User: An arginine stands out in a largely hydrophobic site on this Fido domain-containing protein from Pseudomonadota. How do substitutions in a minibinder against it fare?

Target: MPNPAKVPLLMTDFISWLNGGKNIHPVELAEEAHYRLITIHPFSDGNGRTARLLMNLILIIEGYPPAIIRPQERLPYITSLETAQLGGSKEKYQKIIYNAANRSLDIYLKAIMGKEPSDIEKSERLMKIGELAKAVNENVSTIRFWTKAGLLEIADITDSNYQLYSKEALERCKKIQQLKKQRLTINEIKDKL

Starting binder: MEEFFERLSKMTEEEQREEIRKFREEFAKFTPNEALDFFLALLLFYAEKGESDDDGFDPFFEEFVEMLQERLRRIAAAQMRRFRKALEQ

This is the structural model for those sequences.
Amino acid sequence: MPNPAKVPLLMTDFISWLNGGKNIHPVELAEEAHYRLITIHPFSDGNGRTARLLMNLILIIEGYPPAIIRPQERLPYITSLETAQLGGSKEKYQKIIYNAANRSLDIYLKAIMGKEPSDIEKSERLMKIGELAKAVNENVSTIRFWTKAGLLEIADITDSNYQLYSKEALERCKKIQQLKKQRLTINEIKDKL
Amino acid sequence: MEEFFERLSKMTEEEQREEIRKFREEFAKFTPNEALDFFLALLLFYAEKGESDDDGFDPFFEEFVEMLQERLRRIAAAQMRRFRKALEQ
């Protein structure tokens, strides 16, 4: 934390920088504003709350939805800030904030356009078993069988016990389909995967 | 900004509550840019004044932060409701 006697000067410099930041991408500006304010640490308490409020107000002004730190992200968020403040890399902190902002934007775009996420967003997110089946033109029962047989791996399981699959699973399905055309047994397919 | 806080410092507790109520009505009319400008002015004011005489911020600053949090919460809740509707379809 900086010397308390220097806080007024640091805050003046910060506000001047923020007002001059029109050439910075809005999400980057919001991330940097959050980081700078929490690093200056101008108050005895409430710095985190204040910095997050400032970040999200900047986002709203620029037409972005608020960035939300999920409960499972809280510890990585705190740890990444501590690392950066101790002279380490800011990269992990920046990724957490960027991902939170991007996640909120994906939700907003989906709701407004009434369509599935973009192809890039689809390739970067996990799929439910029905989505995977549709993507590879297979029945859900076939995907479930391949999973039980050990040909596919589940990337995650939701709180509601839905099986989630990665982009890698989509590529493995295509490979299984190709090998099935060669009339291989399940064990032969497993050996070639 | 100093003039505003000088007026508050001379008020009774009841007068301060009324002034905060009036400000809340005016804050409801703020654009996000006006809210940002006011927020930054507040942060600079408290940074230049130094740490408060007590362990926290004065009542007006806490009230303003609460008003801003409420606005951001309403935006986030609206987006979460839209997200939930999209998933249920």
């Amino acid at each position: 934390m900086p010397n308390p006697a220097k806080v007024p000067l640091l805050m003046t410099d910060f506000i001047s920088w923020l007002n001059g930041g029109k050439n910075i991408h809005p999400v980057e500006l919001a991330e940097e504003a959050h980081y700078r304010l929490i690093t200056i640490h101008p108050f005895s308490d409430g710095n985190g709350r204040t910095a997050r409020l400032l970040m999200n107000l900047i986002l709203i002004i620029e037409g972005y939805p608020p960035a939300i730190i999920r409960p499972q992200e809280r510890l990585p968020y705190i740890t990444s800030l501590e690392t950066a403040q101790l002279g380490g890399s800011k990269e992990k902190y920046q990724k957490i904030i960027y991902n939170a902002a991007n996640r909120s934007l994906d939700i907003y775009l989906k709701a407004i356009m009434g369509k599935e996420p973009s192809d890039i967003e689809k390739s970067e997110r996990l799929m439910k078993i029905g989505e995977l089946a549709k993507a590879v033109n297979e029945n859900v029962s076939t995907i479930r069988f391949w999973t039980k047989a050990g040909l596919l791996e589940i990337a995650d399981i939701t709180d509601s016990n839905y099986q989630l699959y990665s982009k890698e699973a989509l590529e493995r399905c295509k490979k299984i389909q190709q090998l099935k055309k060669q009339r291989l047994t399940i064990n032969e397919i497993k050996d070639k995967l | 900004m100093e003039e505003f806080f000088e007026r508050l410092s001379k008020m009774t507790e009841e007068e301060q509550r009324e002034e905060i109520r009036k400000f809340r009505e005016e804050f409801a009319k703020f654009t996000p840019n006006e809210a940002l400008d006011f927020f930054l002015a507040l942060l600079l004011f408290y940074a230049e004044k130094g740490e408060s005489d007590d362990d926290g911020f004065d009542p007006f600053f806490e009230e303003f932060v609460e008003m801003l949090q409420e606005r951001l919460r309403r935006i986030a809740a609206a987006q979460m409701r839209r997200f939930r509707k999209a998933l249920e379809q």

Reply: Every structure and binding verdict here is predicted from a modelled interface, not measured. Each mutant is compared with the parent sequence, the best so far. Substituted positions are the binder's, and the residues they touch are the target's.

User: Take P to K at position 32 with Q to F at 79. P32 touches I61, and Q79 touches P65. Is predicted binding up, down or flat?

Reply: Down. K32 reaches I60 and I61, and F79 meets P65 and Y108, but the binder's L72 loses I60. Lysine may suit those isoleucines poorly, though either substitution could be responsible.

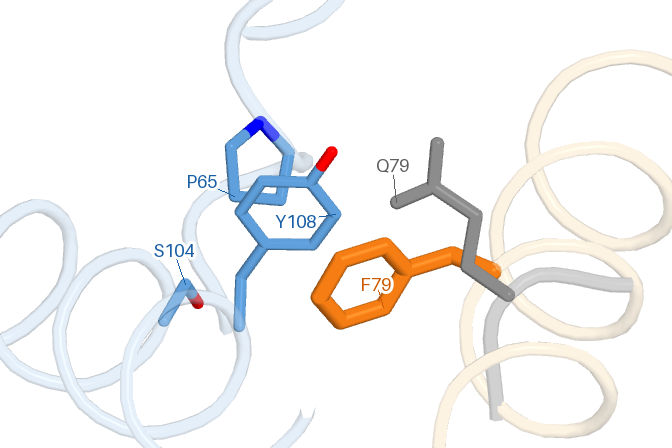
Q to F at position 79 near target P65 and Y108, with the old side chain gray, the new orange and the target blue. Here and below, any dashes link polar atoms that lie close in one sampled model; only those that persist from model to model count as bonds in the text.

User: L43 rests against the target's F43 and T50. Does L to K at position 43 strengthen or weaken binding?

Reply: It is predicted to weaken it greatly. No reliable pose emerges, probably because a charge is costly to bury there.

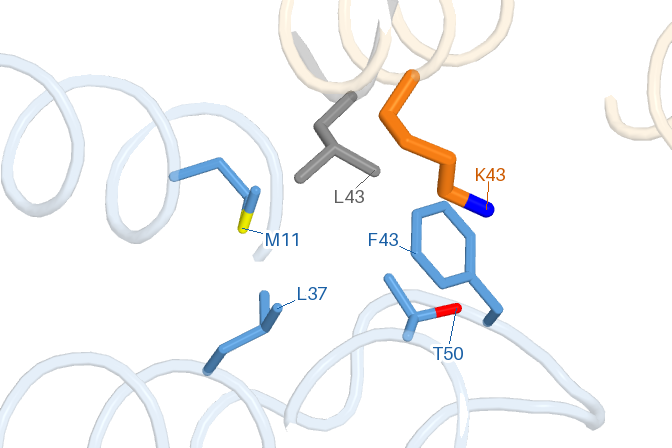
L to K at position 43, overlaid near target M11, L37, F43 and T50.

User: Try Y to F at position 46, F to T at 57, L to M at 72 and R to S at 82. Y46 grazes F43, F57 lies against it, L72 meets L53, N56 and I60, and R82 has no stable partner. Is affinity intact?

Reply: Yes, predicted affinity holds. F46 engages F43, T57 lets go, M72 keeps leucine's partners, and S82 stays unengaged. The gain and loss may cancel.

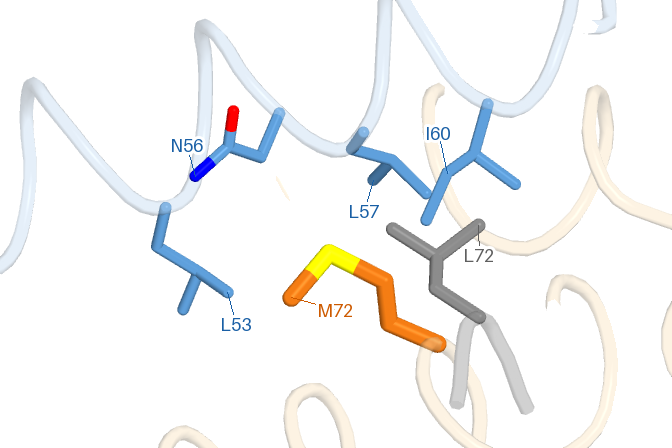
L to M at position 72 near target L53, N56 and I60.

User: A76 has no lasting contact. Is A to V at position 76 a downgrade?

Reply: No, a lateral move in the model. V76 reaches P66 and Y108 while the binder's L72 loses L53, perhaps an even trade. The parent sequence stays.

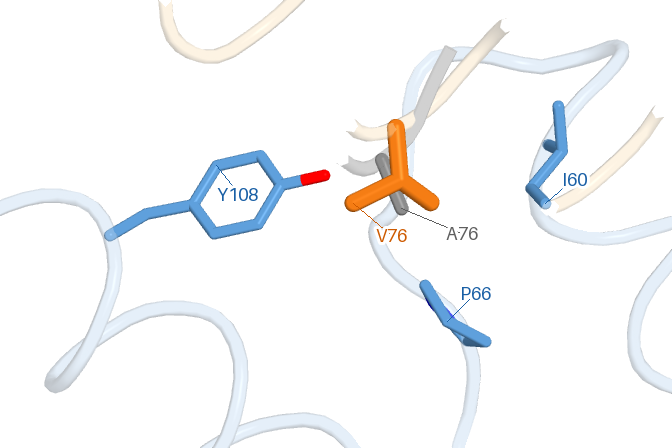
A to V at position 76 near target P66 and Y108.

User: E62 forms a salt bridge with R49, and L72 touches L53, N56 and I60. With E to M at position 62 and L to E at 72, is binding tightened or loosened?

Reply: Greatly loosened, by the look of the prediction. M62 touches R49 but cannot pair with its charge, while E72 loses L53 and brings an acid beside I60. Both plausibly hurt.

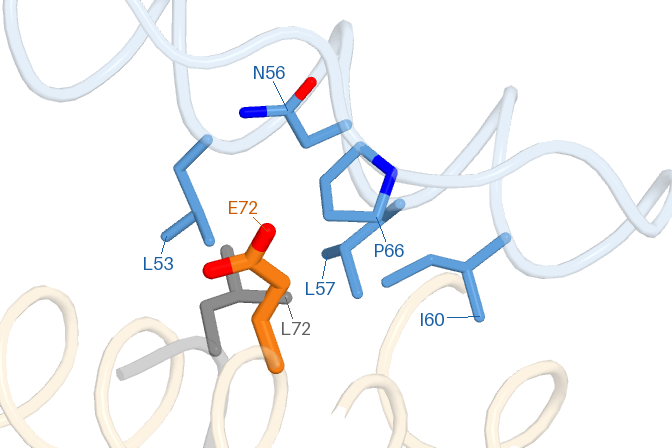
L to E at position 72 near target L53, N56 and I60.

User: Q79 lies against P65. With Q to V at position 79 alone, is binding up, down or flat?

Reply: Down, in the prediction. V79 loses P65 and only brushes Y108. Given the phenylalanine mutant too, this position may prefer a flexible polar side chain.

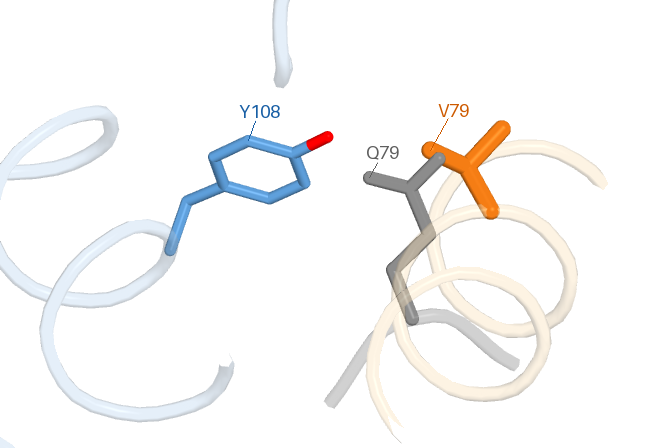
Q to V at position 79 near target Y108.

User: L36 covers L57 and I61, and Q69 touches L53. Do L to V at position 36 and Q to A at 69 strengthen or weaken binding?

Reply: They are predicted to weaken it sharply. V36 keeps both partners, but A69 hardly reaches L53. Two shorter side chains probably fill the interface less well.

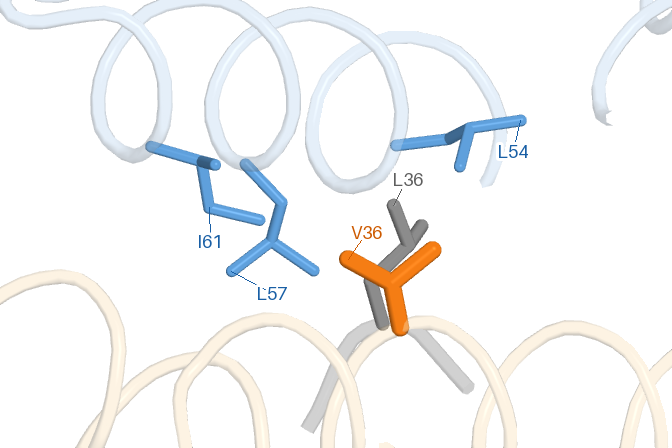
L to V at position 36 near target L57 and I61.

User: L40 sits on I15 and L18, and Q69 on L53. Do L to F at position 40 and Q to N at 69 leave affinity intact?

Reply: No, predicted affinity drops. F40 adds N19 and N69 keeps L53. Elsewhere, the binder's Q79 gains I60 and its L43 loses T50. The ring may disturb neighboring packing, or asparagine may be too short.

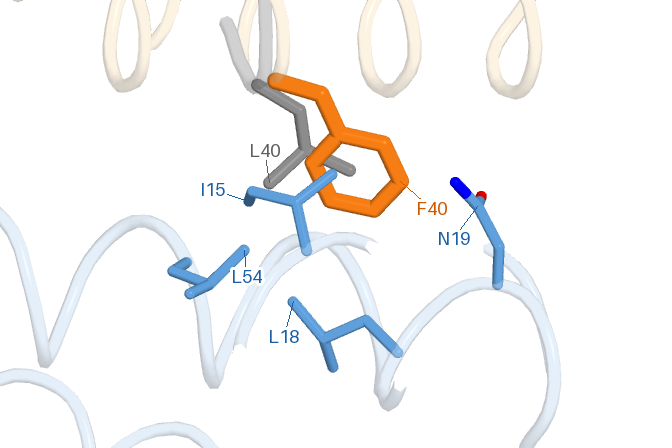
L to F at position 40 near target I15, L18 and N19.

User: P32 touches I61, while R84 has no regular partner. Is P to A at position 32 with R to K at 84 a downgrade?

Reply: No, a predicted upgrade, and both substitutions enter the parent sequence. A32 keeps I61 and K84 stays unengaged. The binder's L72 loses L53, but its T31 now touches K128 and hydrogen-bonds to E131. Replacing proline may let the start of the helix settle differently, though neither substitution is tested alone.

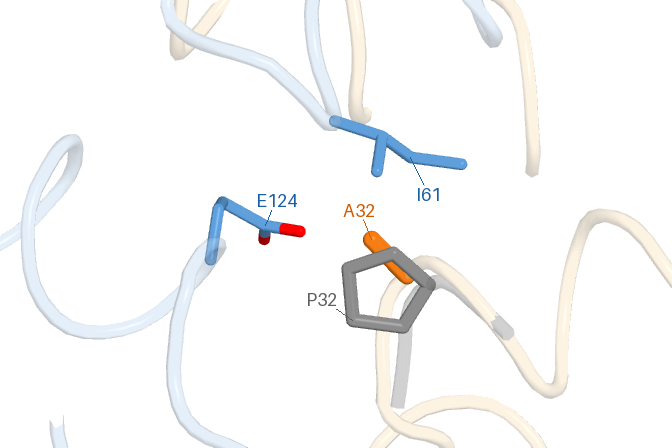
P to A at position 32 near target I61 and E124.

User: F39 contacts T50, L53 and L54. With F to L at position 39, is binding tightened or loosened?

Reply: Tightened, the model suggests, so L39 is kept. It nestles among L53, L54 and L57, and the pose shifts. The binder's A35 gains L57 and its L43 gains M11 and L37, while its T31 loses its new contacts. The smaller side chain probably lets the helix sit more snugly.

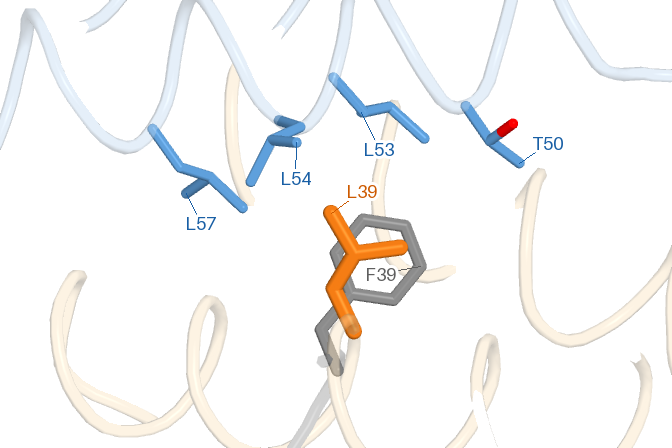
F to L at position 39 near target T50, L53, L54 and L57.

User: N33 touches I61. With N to W at position 33, is binding up, down or flat?

Reply: Far down, as modelled. W33 still touches I61, but the binder's L39 loses L53 and L57, even as its other interface helix gains contacts. The bulky ring may unseat the helix carrying L39.

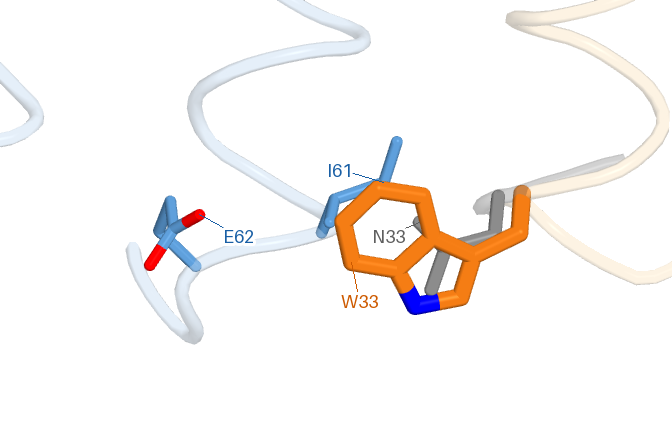
N to W at position 33 near target I61 and E62.

User: Consider L to Y at position 39, E to D at 48, F to K at 61 and L to V at 72. L39 meets L53, L54 and L57, E48 grazes P8, F61 touches F43, and L72 touches N56. Stronger or weaker binding?

Reply: Much weaker, by prediction. Y39 keeps those leucines and hydrogen-bonds to T50's backbone, D48 still grazes P8, K61 loses F43, and V72 moves to L57 and P66. The contacts the binder's A35 and L43 recently gained disappear. Restoring a ring at 39 may undo that fit, though the blame could be shared.

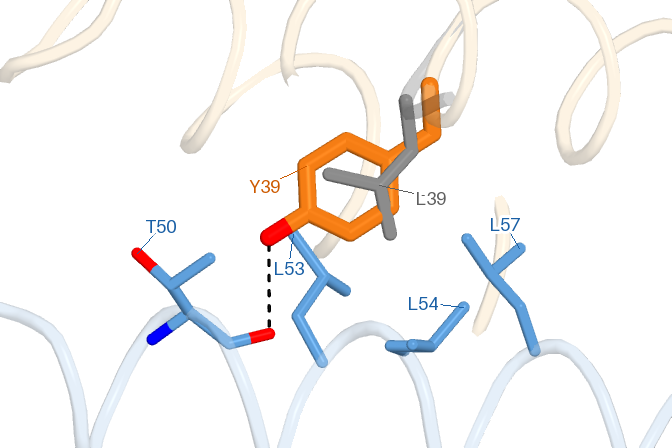
L to Y at position 39 near target T50, L53, L54 and L57.

User: L44 touches I15, and L68 touches L53. Does affinity survive L to Q at position 44 with L to Y at 68?

Reply: No, predicted affinity falls steeply. Q44 keeps I15 and hydrogen-bonds to T12, and Y68 adds L57, but the binder's L39 loses L53 and L57, and its N33 loses I61. Tyrosine may crowd L39, and glutamine may suit I15 poorly.

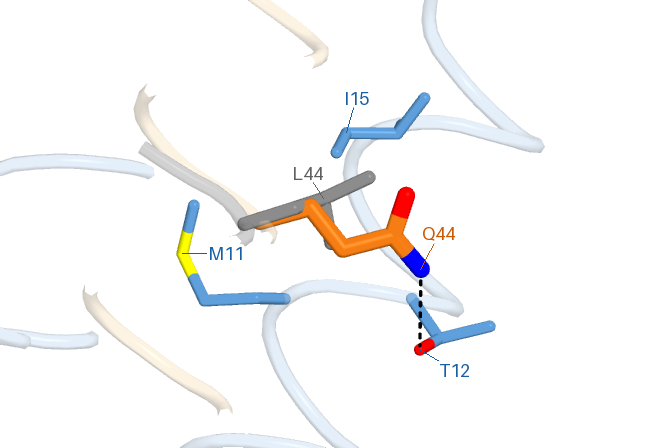
L to Q at position 44 near target M11, T12 and I15.

User: Take L to E at position 36, E to S at 48, L to D at 68 and L to V at 72. L36 covers L57 and I61, E48 brushes P8, L68 meets L53, and L72 meets N56. A downgrade?

Reply: Yes, a severe predicted downgrade, with no dependable pose. Contacts therefore cannot explain it, but two acids facing hydrophobic residues are likely causes.

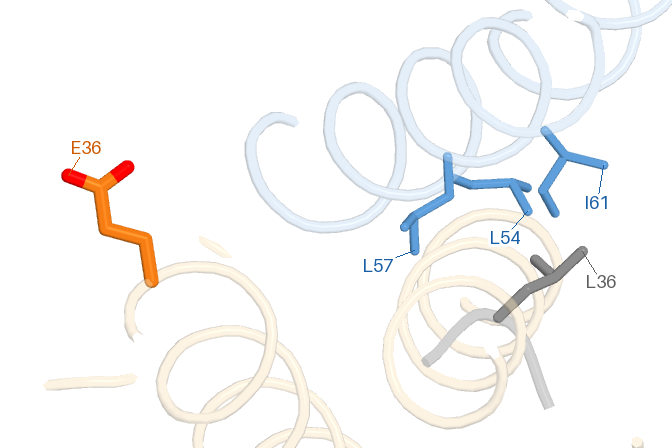
L to E at position 36, overlaid near target L54, L57 and I61.

User: Try G to Q at position 50, E to A at 51, F to D at 57 and Q to E at 69. Here only Q69 has a steady contact, with L53. Tightened or loosened?

Reply: Tightened, going by the model, so all four are kept. Q50 skims P42, F43 and S44, A51 meets P8, and D57 stays unengaged. E69 retains L53 and forms a salt bridge with R49, while the binder's E62 no longer sits near the like-charged target D45. Better charge pairing probably helps, but no substitution can be credited alone.

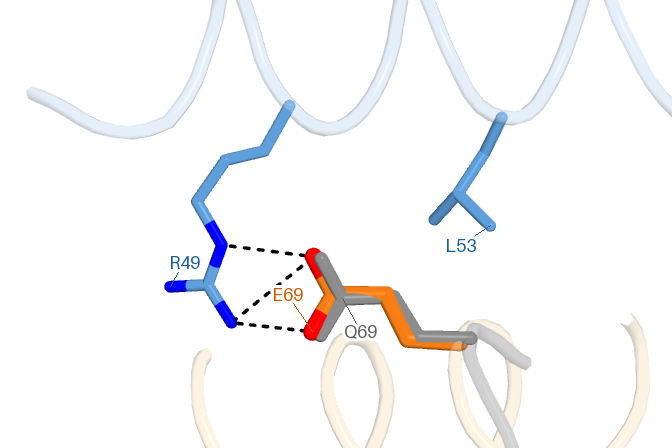
Q to E at position 69 near target R49 and L53.

User: Which design is best overall?

Reply: That mutant, predicted to bind far better than the start. It carries A32, L39, Q50, A51, D57, E69 and K84.

Final binder: MEEFFERLSKMTEEEQREEIRKFREEFAKFTANEALDFLLALLLFYAEKQASDDDGDDPFFEEFVEMLEERLRRIAAAQMRRFKKALEQ

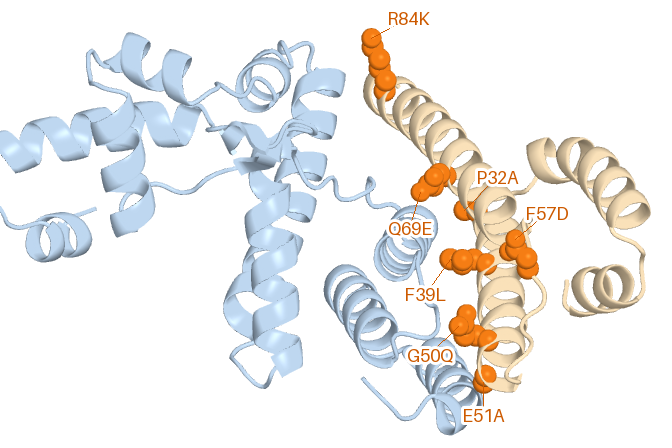
The final complex, with the target pale blue, the binder pale orange and side chains changed from the start as orange spheres.

User: What does this target want from a binder?

Reply: The predictions favor leucines at binder positions 36, 39, 40, 43, 44 and 68, covering the target's hydrophobic surface around M11, I15, F43, L53, L54, L57 and I61. They favor aromatics at 46 and 61 against the target's F43, and glutamates at 62 and 69 pairing with its R49. Leucine or methionine appears to suit 72, and alanine 32 and 51. Glutamine is preferred at 79, where it hydrogen-bonds to the target's I60 backbone in the final model.

They disfavor charges facing the hydrophobic surface, most clearly at 43, and bulky rings at 33 and 39. Mutants that shorten side chains at 36 or 69 also fare poorly, though always alongside other substitutions.